# Minibinder variants against a Cytophagales dihydroorotate dehydrogenase domain

A helical tryptophan is the most distinctive residue of this target site, and two helices of the starting 88-residue minibinder meet it. The target is a dihydroorotate dehydrogenase catalytic domain-containing protein from Cytophagales.

Target sequence: MQLGPSLTLQNPVCLAAAPWQLPDGLGYEHLGAIFTKTVIMEPRPGSRGEGIIKVADASLLNTTDRRTDGAEQLVQEHLPQLRRHHVPVLVSITAPGIPGFRKIARYLAREAAGQIAGVEVYISSASTEKGFELTPRFVREAVEAVRNELGPDLALIVKLPPWPDHVRALGLAAQQGGATALAASNTLKALHLPEAGDPILGGLSGEALRPIALRCVYELAHDEQIKLPVIGTGGIFTAQHVRDYLRCGAAAVQVATGEWLEPGLSGRLATEWSETASEPETADNSAATWNS

Starting binder: EEKKTYKYEIKDIISMALILADYVGVKPDEDAEYLKKLIKKYEIILSKKELKEFLKRVERIAKKIEKKAGPNMVGRIKIEMKELKKKM

Backbone model:
């Protein structure tokens, strides 16, 4: 499956929000690609509380004030470690506003040349001026800015919010801006109310997100105006979940929360997919579709 | 006796240990209670000796997780502990 002019995946199973060190022997060499944790140009200090909270079975809340690493540390320290597995590496980025996206994209184009297969753009409310409105125009313009700085050859993935009613318009805007693939979905804004103390704000991930992310993938993959491949992200813990995303029209999938809860899960799922796909008489419809 | 401030490294390790233990069904013990109290502090300030004690408690919990769910389940915990030891 092709995610960019110079990026073809050999396996639909990818890892997202990757820890910067991944142990050998866990099957990570079978992944289609590794996506880093989201970085910003300048690092942001961590929060005063827990960064991750369990809110339901296999469902986590990542608190809003989490530490965010900088692009320089990623290039100098993280990329060499992730590249040891000999699979494509993509850098997930966010920035404050379109000038910020241009700046971090320019930095990566210069300093990560030859080390990455592409970039995944995460646009949050903090990326927009005033933080209130993520519009198709803003998405198109931010993607254009990143595309222009990266040049024509690198993959450019846009991670879309888990908003089924809006995701098609945002996906079309990303396509118009020069994205080569779409990812659905990011975490869902959510709240945890402890027995005592203030509400805790964050992003919901894991099992609870999966039905919403599946719906977003379905909307994107079945929109006639959207020609880009779609990557499914959200609540992937089993091979059946991978097949479910592919059946909804995803070209690939990203494991994130599942890997956090079970280190090595992405490598295991990728290995299992490779073994099933290499046995034609045992391959299911999902593997045949992916290979076509 | 020299003390250092540890904010995110220690809290991330505590979160992994406690959440993974709960996820795989490891019963809470006195090491888990110690970690729960430690993660509530605004700033975690530990001497080298206190850091070694912290690491031993996490290691005991990780062994219980490993026994219940296999060595892969504790891989990230072990990596983060190794990186923290380099800063001692």
């Amino acid at each position: 499956m092709q995610l960019g002019p110079s990026l073809t995946l050999q396996n639909p199973v990818c890892l997202a929000a990757a820890p910067w060190q991944l142990p050998d022997g866990l099957g990570y060499e079978h992944l289609g690609a590794i996506f880093t944790k989201t970085v910003i140009m300048e690092p942001r200090p961590g929060s005063r509380g827990e960064g991750i909270i369990k809110v339901a079975d296999a469902s986590l809340l990542n608190t809003t004030d989490r530490r965010t690493d900088g692009a320089e540390q990623l290039v100098q320290e993280h990329l060499p470690q992730l590249r040891r597995h000999h699979v494509p590496v993509l850098v997930s980025i966010t920035a404050p506003g379109i000038p910020g996206f241009r700046k971090i994209a320019r930095y990566l184009a210069r300093e990560a040349a030859g080390q990455i297969a592409g970039v995944e753009v995460y646009i949050s409310s903090a990326s927009t001026e005033k933080g209130f409105e993520l519009t198709p125009r803003f998405v198109r313009e931010a993607v254009e800015a990143v595309r222009n700085e990266l040049g024509p050859d690198l993959a450019l993935i846009v991670k879309l919010p888990p908003w089924p009613d809006h995701v098609r318009a945002l996906g079309l805007a990303a396509q118009q801006g020069g994205a080569t693939a779409l990812a659905a979905s990011n975490t869902l804004k959510a709240l945890h109310l402890p027995e005592a103390g203030d509400p805790i704000l964050g992003g919901l991930s894991g099992e609870a997100l999966r039905p919403i992310a599946l719906r977003c993938v379905y909307e994107l993959a079945h929109d006639e105006q959207i020609k880009l491949p779609v990557i499914g992200t959200g609540g992937i813990f089993t091979a059946q979940h991978v097949r479910d995303y592919l059946r909804c029209g995803a070209a690939a999938v990203q494991v994130a929360t599942g890997e956090w809860l079970e280190p090595g899960l992405s490598g295991r799922l990728a290995t299992e997919w490779s073994e099933t796909a290499s046995e034609p008489e045992t391959a299911d419809n999902s593997a045949a579709t992916w290979n076509s | 006796e020299e003390k250092k401030t540890y904010k995110y490294e220690i809290k991330d390790i505590i979160s992994m240990a406690l959440i993974l233990a709960d996820y795989v069904g490891v019963k809470p013990d006195e090491d888990a209670e110690y970690l729960k109290k430690l993660i509530k502090k605004y700033e975690i300030i530990l001497s080298k000796k206190e850091l070694k004690e912290f690491l031993k408690r996490v290691e005991r919990i990780a062994k219980k997780i490993e026994k219940k769910a296999g060595p892969n389940m504790v891989g990230r915990i072990k990596i983060e502990m190794k990186e923290l030891k380099k800063k001692m």

Nothing here is measured at the bench; every structure and every effect is computed. Each mutant is compared with its parent, the best design so far.

## Glu80 to Gln

Binder Glu80, in helix 4, only grazes target Trp20. With Gln in its place, the parent is predicted to be outperformed as a binder.

Gln80 just brushes target Glu50. Elsewhere, binder Tyr8 gains packing against target Arg48, and binder Arg76 loses contact with target Pro263. Removing a negative charge near Glu50 may help, though so faint a contact explains little. Gln80 is carried forward.

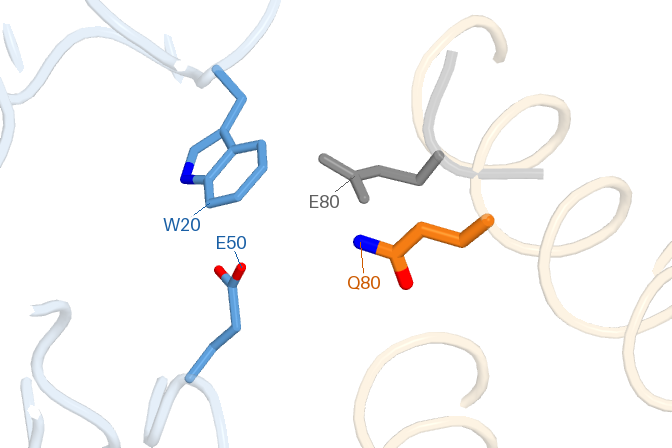
Glu80 to Gln, with the old side chain in gray, the new one in orange, and target Trp20 and Glu50 in blue. These views use one predicted model apiece and draw its polar contacts as dashes; only those that persist from model to model count as bonds in the text.

## Thr5 to Asp and Arg76 to Tyr

Binder Thr5, in a loop, has no steady target contact, while Arg76, in helix 4, rests on target Trp260 and hydrogen-bonds to its backbone. Against the target, this mutant is predicted to perform far worse than the parent.

No reliable pose emerges. The loss of the arginine's contacts is a plausible cause, but this pair alone cannot assign blame.

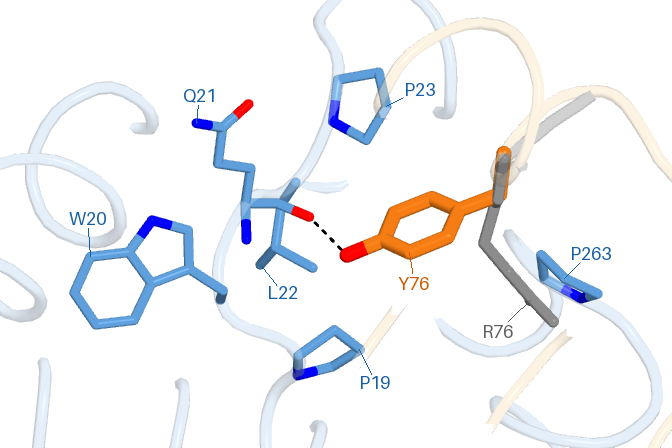
Arg76 to Tyr near target Pro19, Trp20 and Pro263, with the old binder laid onto the new pose.

## Arg76 to Tyr

Binder Arg76, the partner of target Trp260, is now replaced on its own. The replacement severely compromises predicted affinity.

The binder again cannot be placed with confidence, so this change suffices without Asp5. This parent may rely on the arginine's hydrogen bond to hold its position.

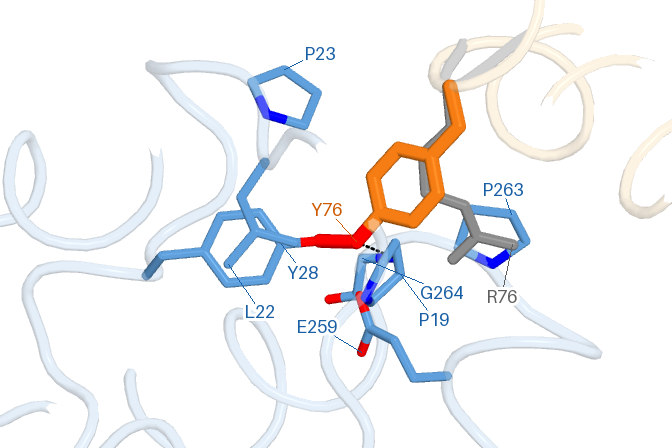
Arg76 to Tyr near target Leu22, Tyr28 and Glu259, with the old binder overlaid on the new pose.

## Ile19 to Met

Binder Ile19, in helix 1, lies against target Ile52 and Trp260. Versus the parent, the Met mutant is predicted to be much the weaker binder.

Its pose is uncertain. Methionine is also hydrophobic, which suggests that shape matters here: a longer, flexible chain may fit this patch less well than branched isoleucine.

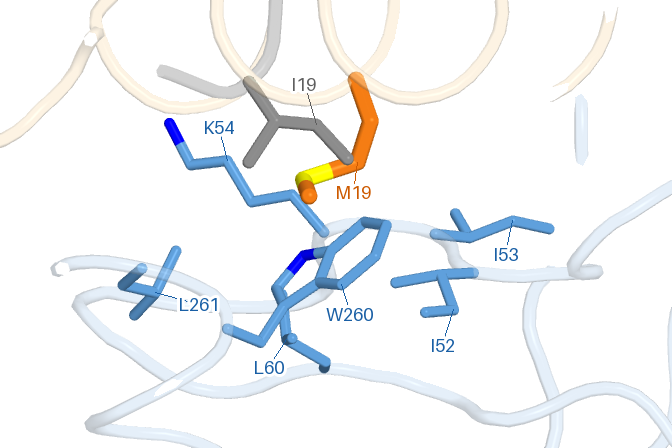
Ile19 to Met among target Ile52, Ile53, Leu60 and Trp260.

## Arg76 to Phe

Phenylalanine replaces binder Arg76, which hydrogen-bonds to the backbone of target Trp260. If this replacement goes ahead, the parent is expected to remain by far the better binder.

There is no dependable pose to inspect. A phenyl ring cannot supply that hydrogen bond, consistent with this parent needing a polar anchor here.

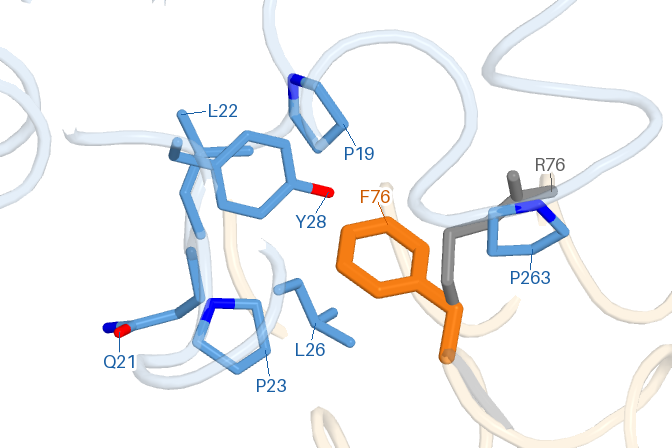
Arg76 to Phe near target Pro19, Leu22 and Tyr28, with the old binder superposed on the new pose.

## Lys7 to Thr and Arg76 to Tyr

Binder Lys7, in helix 1, makes no lasting contact, whereas Arg76 engages target Trp260. Against the target, the modelled mutant performs far worse than the parent.

Its placement is unresolved. Tyr76 alone already causes a large drop, so the result shows only that Thr7 does not rescue it.

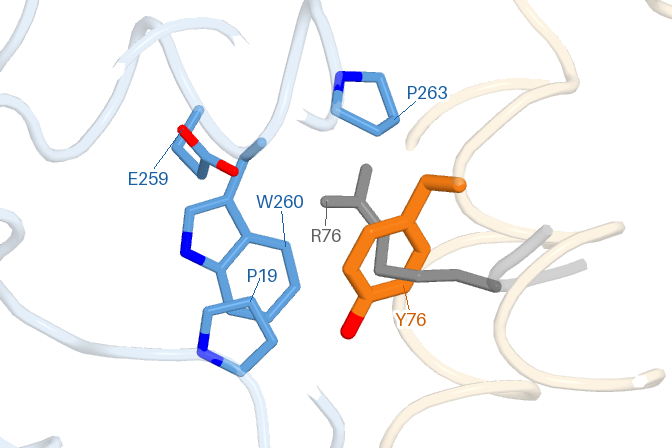
Arg76 to Tyr with target Pro19, Glu259, Trp260 and Pro263.

## Asp12 to Gln

Binder Asp12, in helix 1, forms a salt bridge with target Arg67. It also touches target Glu50 and hydrogen-bonds to its backbone, despite their like charges. The replacement sharply reduces predicted affinity.

No trustworthy complex results. Neutral glutamine would remove the repulsion, but the salt bridge it gives up is probably worth more.

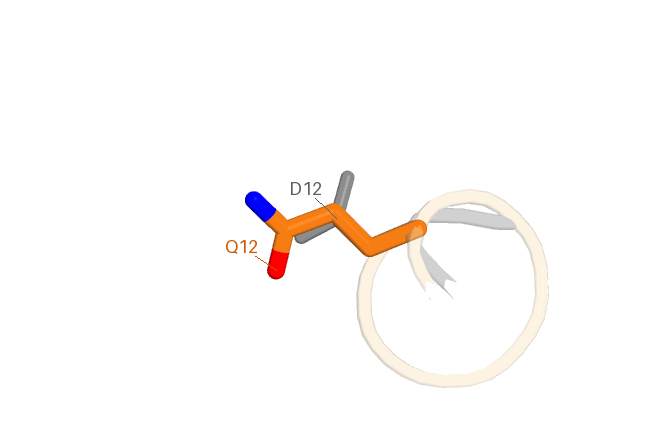
Asp12 to Gln, with the old binder laid onto the new pose and no target residue near enough to draw.

## Thr5 to Asp and Lys7 to Thr

Neither binder Thr5 nor Lys7, around the start of helix 1, holds a steady target contact. Versus the parent, the double mutant is predicted to be much the stronger binder.

Both new side chains reach target Arg48: Asp5 forms a salt bridge, and Thr7 adds packing and a hydrogen bond. Binder Lys11 now bonds to that arginine's backbone, and binder Ile19 extends its packing to target Ile53 and Leu60. Binder Tyr8 leaves target Gly49, while binder Asp12 loses both its hydrogen bond and its close like-charge approach to target Glu50.

Adding an acid and removing a base plausibly suits this arginine-bearing loop, though neither replacement is tested alone. Both join Gln80 in the parent.

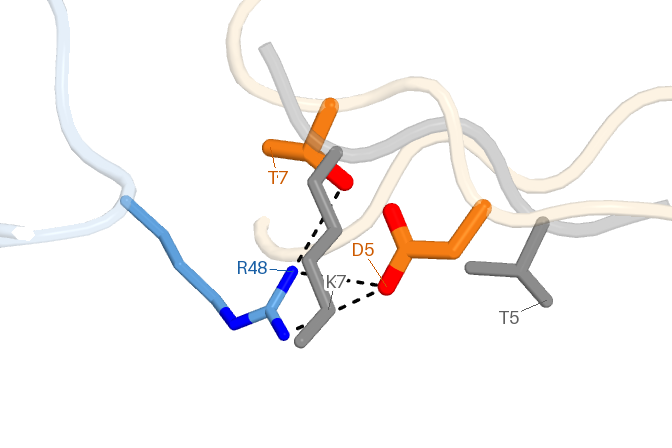
Thr5 to Asp and Lys7 to Thr beside target Arg48.

## Asp22 to Ser

Binder Asp22, in helix 1, lies against target Lys54 in a salt bridge. With Ser here, the parent is expected to be the better binder by a wide margin.

The mutant has no well-defined pose. Serine is short and uncharged, so the missing ion pair is a likely cause.

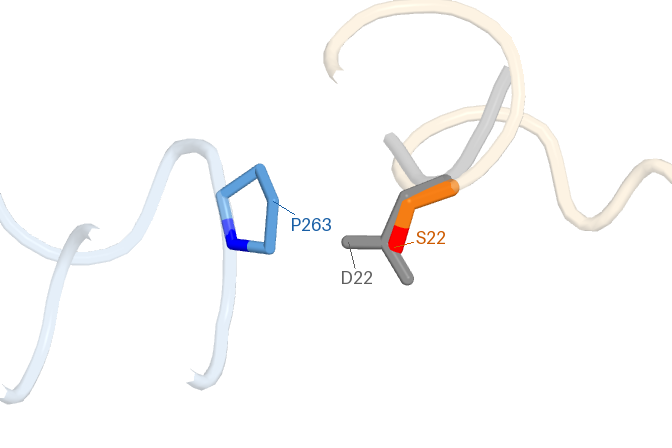
Asp22 to Ser near target Pro263, with the old binder overlaid on the new pose.

## Ile39 to Arg and Glu43 to Tyr

Binder Ile39, in helix 2, touches target Glu50, and binder loop residue Glu43 packs and pairs its charge with target Arg48. Against the target, the mutant is computed to perform far worse than the parent.

Arg39 makes a salt bridge with Glu50, while Tyr43 keeps only the packing on Arg48. Binder Lys11 and Ser15 gain hydrogen bonds to the backbones of target Gly49 and Ile52, respectively. The lost bridge to Arg48 may outweigh these additions, but either replacement could be responsible.

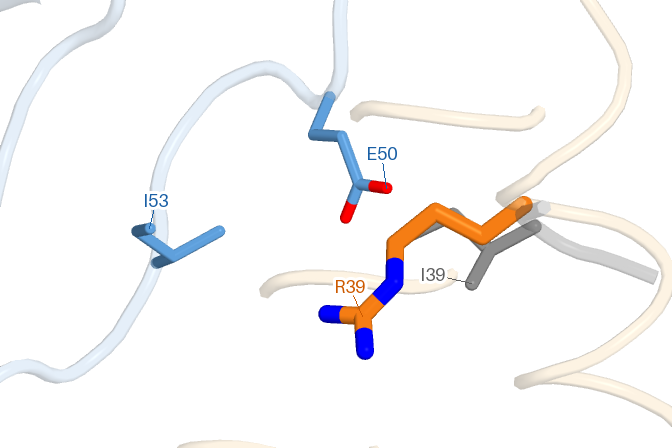
Ile39 to Arg with target Glu50 and Ile53.

## Ser15 to Ala and Ile19 to Val

In binder helix 1, Ser15 skims target Ile52 and Trp260, while Ile19 nestles among target Ile52, Ile53, Leu60 and Trp260. Together the replacements compromise predicted affinity.

Ala15 makes only glancing contacts, and Val19 retains just Trp260. A new hydrogen bond from binder Glu83 to target Gln21 does not make up the difference. Valine, one carbon smaller, probably underfills the hydrophobic patch, although Ala15 may contribute.

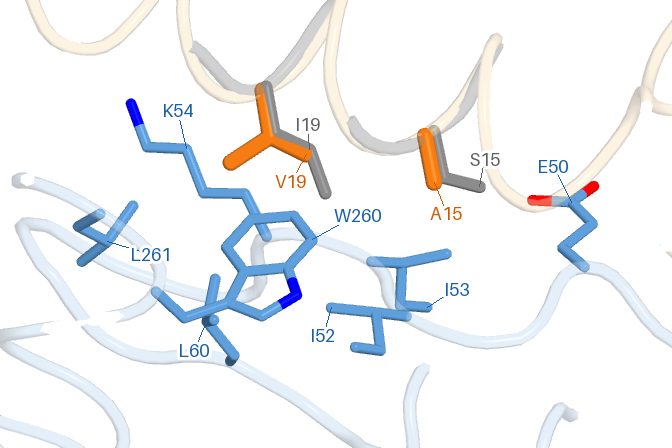
Ser15 to Ala and Ile19 to Val facing target Ile52, Ile53, Leu60 and Trp260.

## Arg76 to Val

In the current parent, binder Arg76 leans on target Pro19 and Trp260. Versus that parent, the Val mutant is predicted to be a far weaker binder.

Val76 touches only target Pro263. It is probably too short to span this part of the site, and its branching is generally unfavorable in a helix.

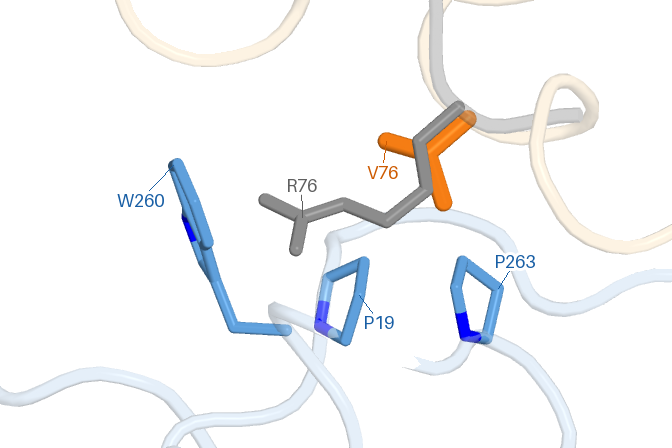
Arg76 to Val with target Pro19, Trp260 and Pro263.

## Tyr42 to Lys and Glu43 to Ser

Binder loop residues Tyr42 and Glu43 both press against target Arg48, with Glu43 adding a salt bridge. If both are replaced, the parent is expected to stay the better binder.

Lys42 scarcely reaches Arg48, and Ser43 offers it a hydrogen bond; binder Lys11 gains contact with target Gly49. Trading a ring and an acid for a base and a small neutral residue likely makes a poorer setting for the arginine.

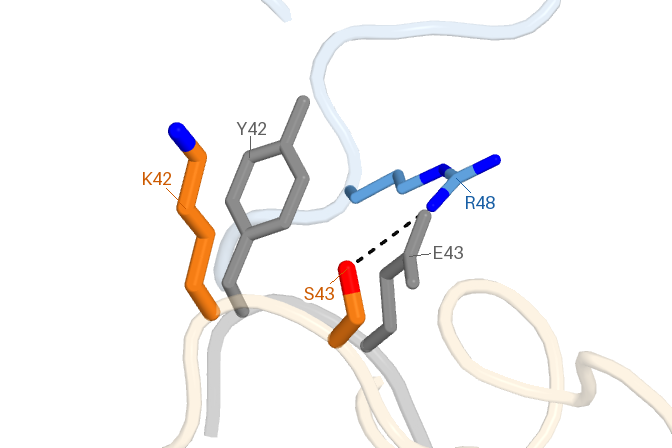
Tyr42 to Lys and Glu43 to Ser beside target Arg48.

## Lys11 to Glu and Asp22 to Glu

On binder helix 1, Lys11 hydrogen-bonds to the backbone of target Arg48, and Asp22 pairs with target Lys54. Against the target, this mutant is predicted to fare far worse than the parent.

Glu22 keeps the Lys54 bridge, and Glu11 forms one with Arg48. However, binder Asp5 and Thr7 lose their polar bonds to Arg48, and binder Ile19 loses target Ile53, even as binder Asp12 regains its bond to the backbone of target Glu50. Glu11 may compete with the arginine's existing partners, though the extra length of Glu22 could also matter.

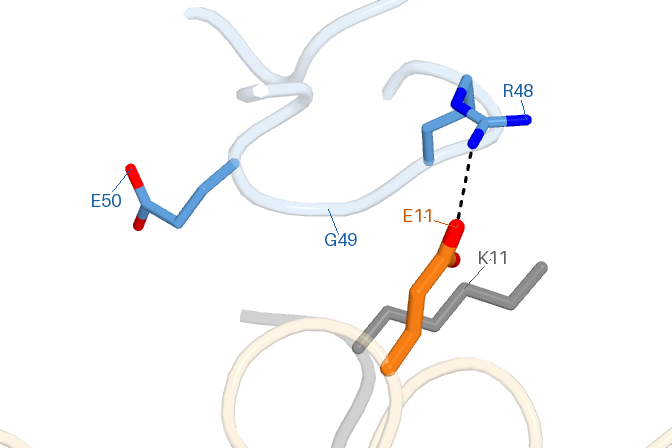
Lys11 to Glu with target Arg48, Gly49 and Glu50.

## Arg76 to Tyr and Ile79 to Tyr

In binder helix 4, Arg76 contacts target Pro19 and Trp260, while Ile79 hardly meets target Gln21. The paired replacements boost predicted affinity.

Tyr76 settles against target Pro19, Leu22, Glu259 and Pro263 and hydrogen-bonds to target Tyr28 and Glu259. Tyr79 lies against Gln21, and binder Ser15 gains a bond to the backbone of target Ile52. A ring tipped with a hydroxyl seems to suit the mixed nonpolar and polar surface around position 76.

The earlier Tyr76 mutants lack both Tyr79 and the complete Asp5 and Thr7 pair. The reversal could therefore reflect the neighboring tyrosine, firmer anchoring at target Arg48, or both. The two tyrosines are carried forward.

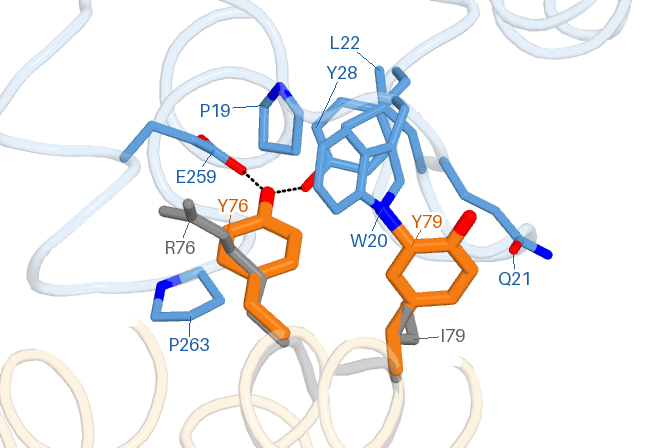
Arg76 to Tyr and Ile79 to Tyr among target Pro19, Gln21, Leu22, Tyr28, Glu259 and Pro263.

## Lys11 to Tyr and Met16 to Tyr

In binder helix 1, Lys11 lies along target Arg48 and bonds to its backbone, and Met16 rests on target Trp260. Versus the parent, the mutant is expected to be a much weaker binder.

The pose shifts. Tyr11 meets target Arg67, Tyr16 touches target Pro19 and Trp260, and binder Tyr8 and Asp12 pick up target Trp20. Binder Asp5 and Thr7 let go of Arg48. The added bulk probably pushes helix 1 out of register.

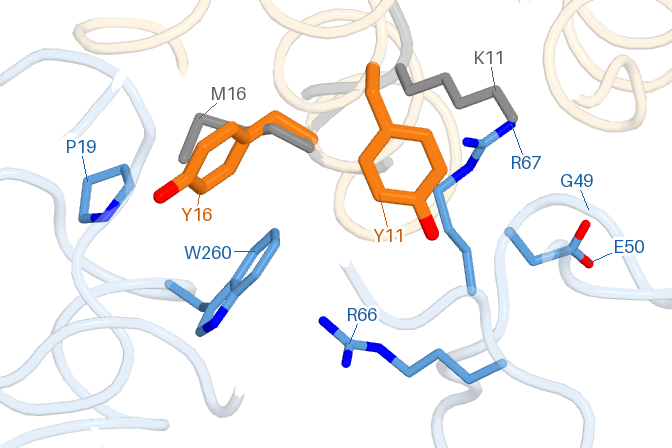
Lys11 to Tyr and Met16 to Tyr near target Pro19, Arg67 and Trp260, with the old binder superposed on the new pose.

## Asp22 to Pro

Binder Asp22 still forms its salt bridge with target Lys54. If proline takes its place, the parent is predicted to be the far better binder.

No convincing pose results. Proline removes the charge, as serine does, and may also distort helix 1.

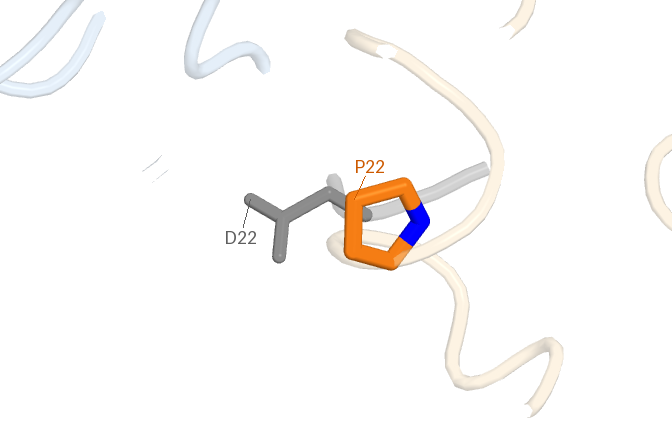
Asp22 to Pro, with the old binder laid onto the new pose and no target residue within drawing range.

## The resulting design

The best design overall combines Asp5, Thr7, Tyr76, Tyr79 and Gln80, and is predicted to bind far better than the start.

Final binder: EEKKDYTYEIKDIISMALILADYVGVKPDEDAEYLKKLIKKYEIILSKKELKEFLKRVERIAKKIEKKAGPNMVGYIKYQMKELKKKM

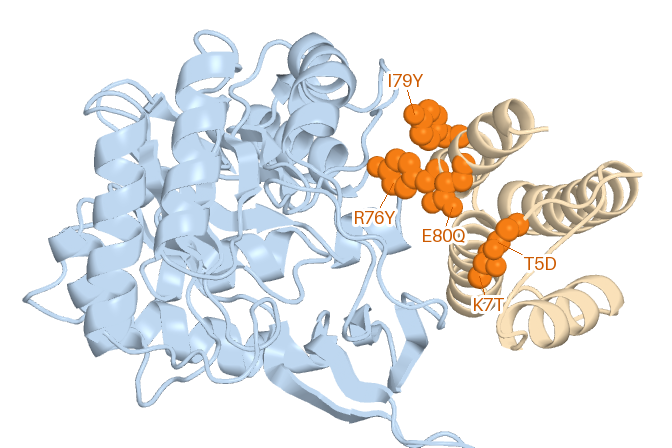
The final complex, with the target in pale blue, the binder in pale orange and side chains that differ from the start as orange spheres.

## What this target wants from a binder

The predictions favor surrounding target Arg48 with complementary binder side chains: acids at positions 5 and 43, a small hydroxyl at 7 and tyrosines at 8 and 42, with Lys11 bonding to its backbone. Along binder helix 1, they favor aspartates at 12 and 22 for target Arg67 and Lys54. Between these, binder Met16 and Ile19 cover target Trp260, with isoleucine also filling the patch at target Ile52, Ile53 and Leu60.

On binder helix 4, the preference is for neutral glutamine at 80 and a long side chain capable of hydrogen bonding at 76. Tyrosine there is favored only in the design that also carries Tyr79, Asp5 and Thr7; otherwise arginine does better.

The predictions argue against neutralizing binder Asp12 or Asp22, reshaping Ile19, putting valine at 76 or crowding positions 11 and 16 with rings. They also disfavor new salt bridges that come at the expense of the existing contacts around target Arg48.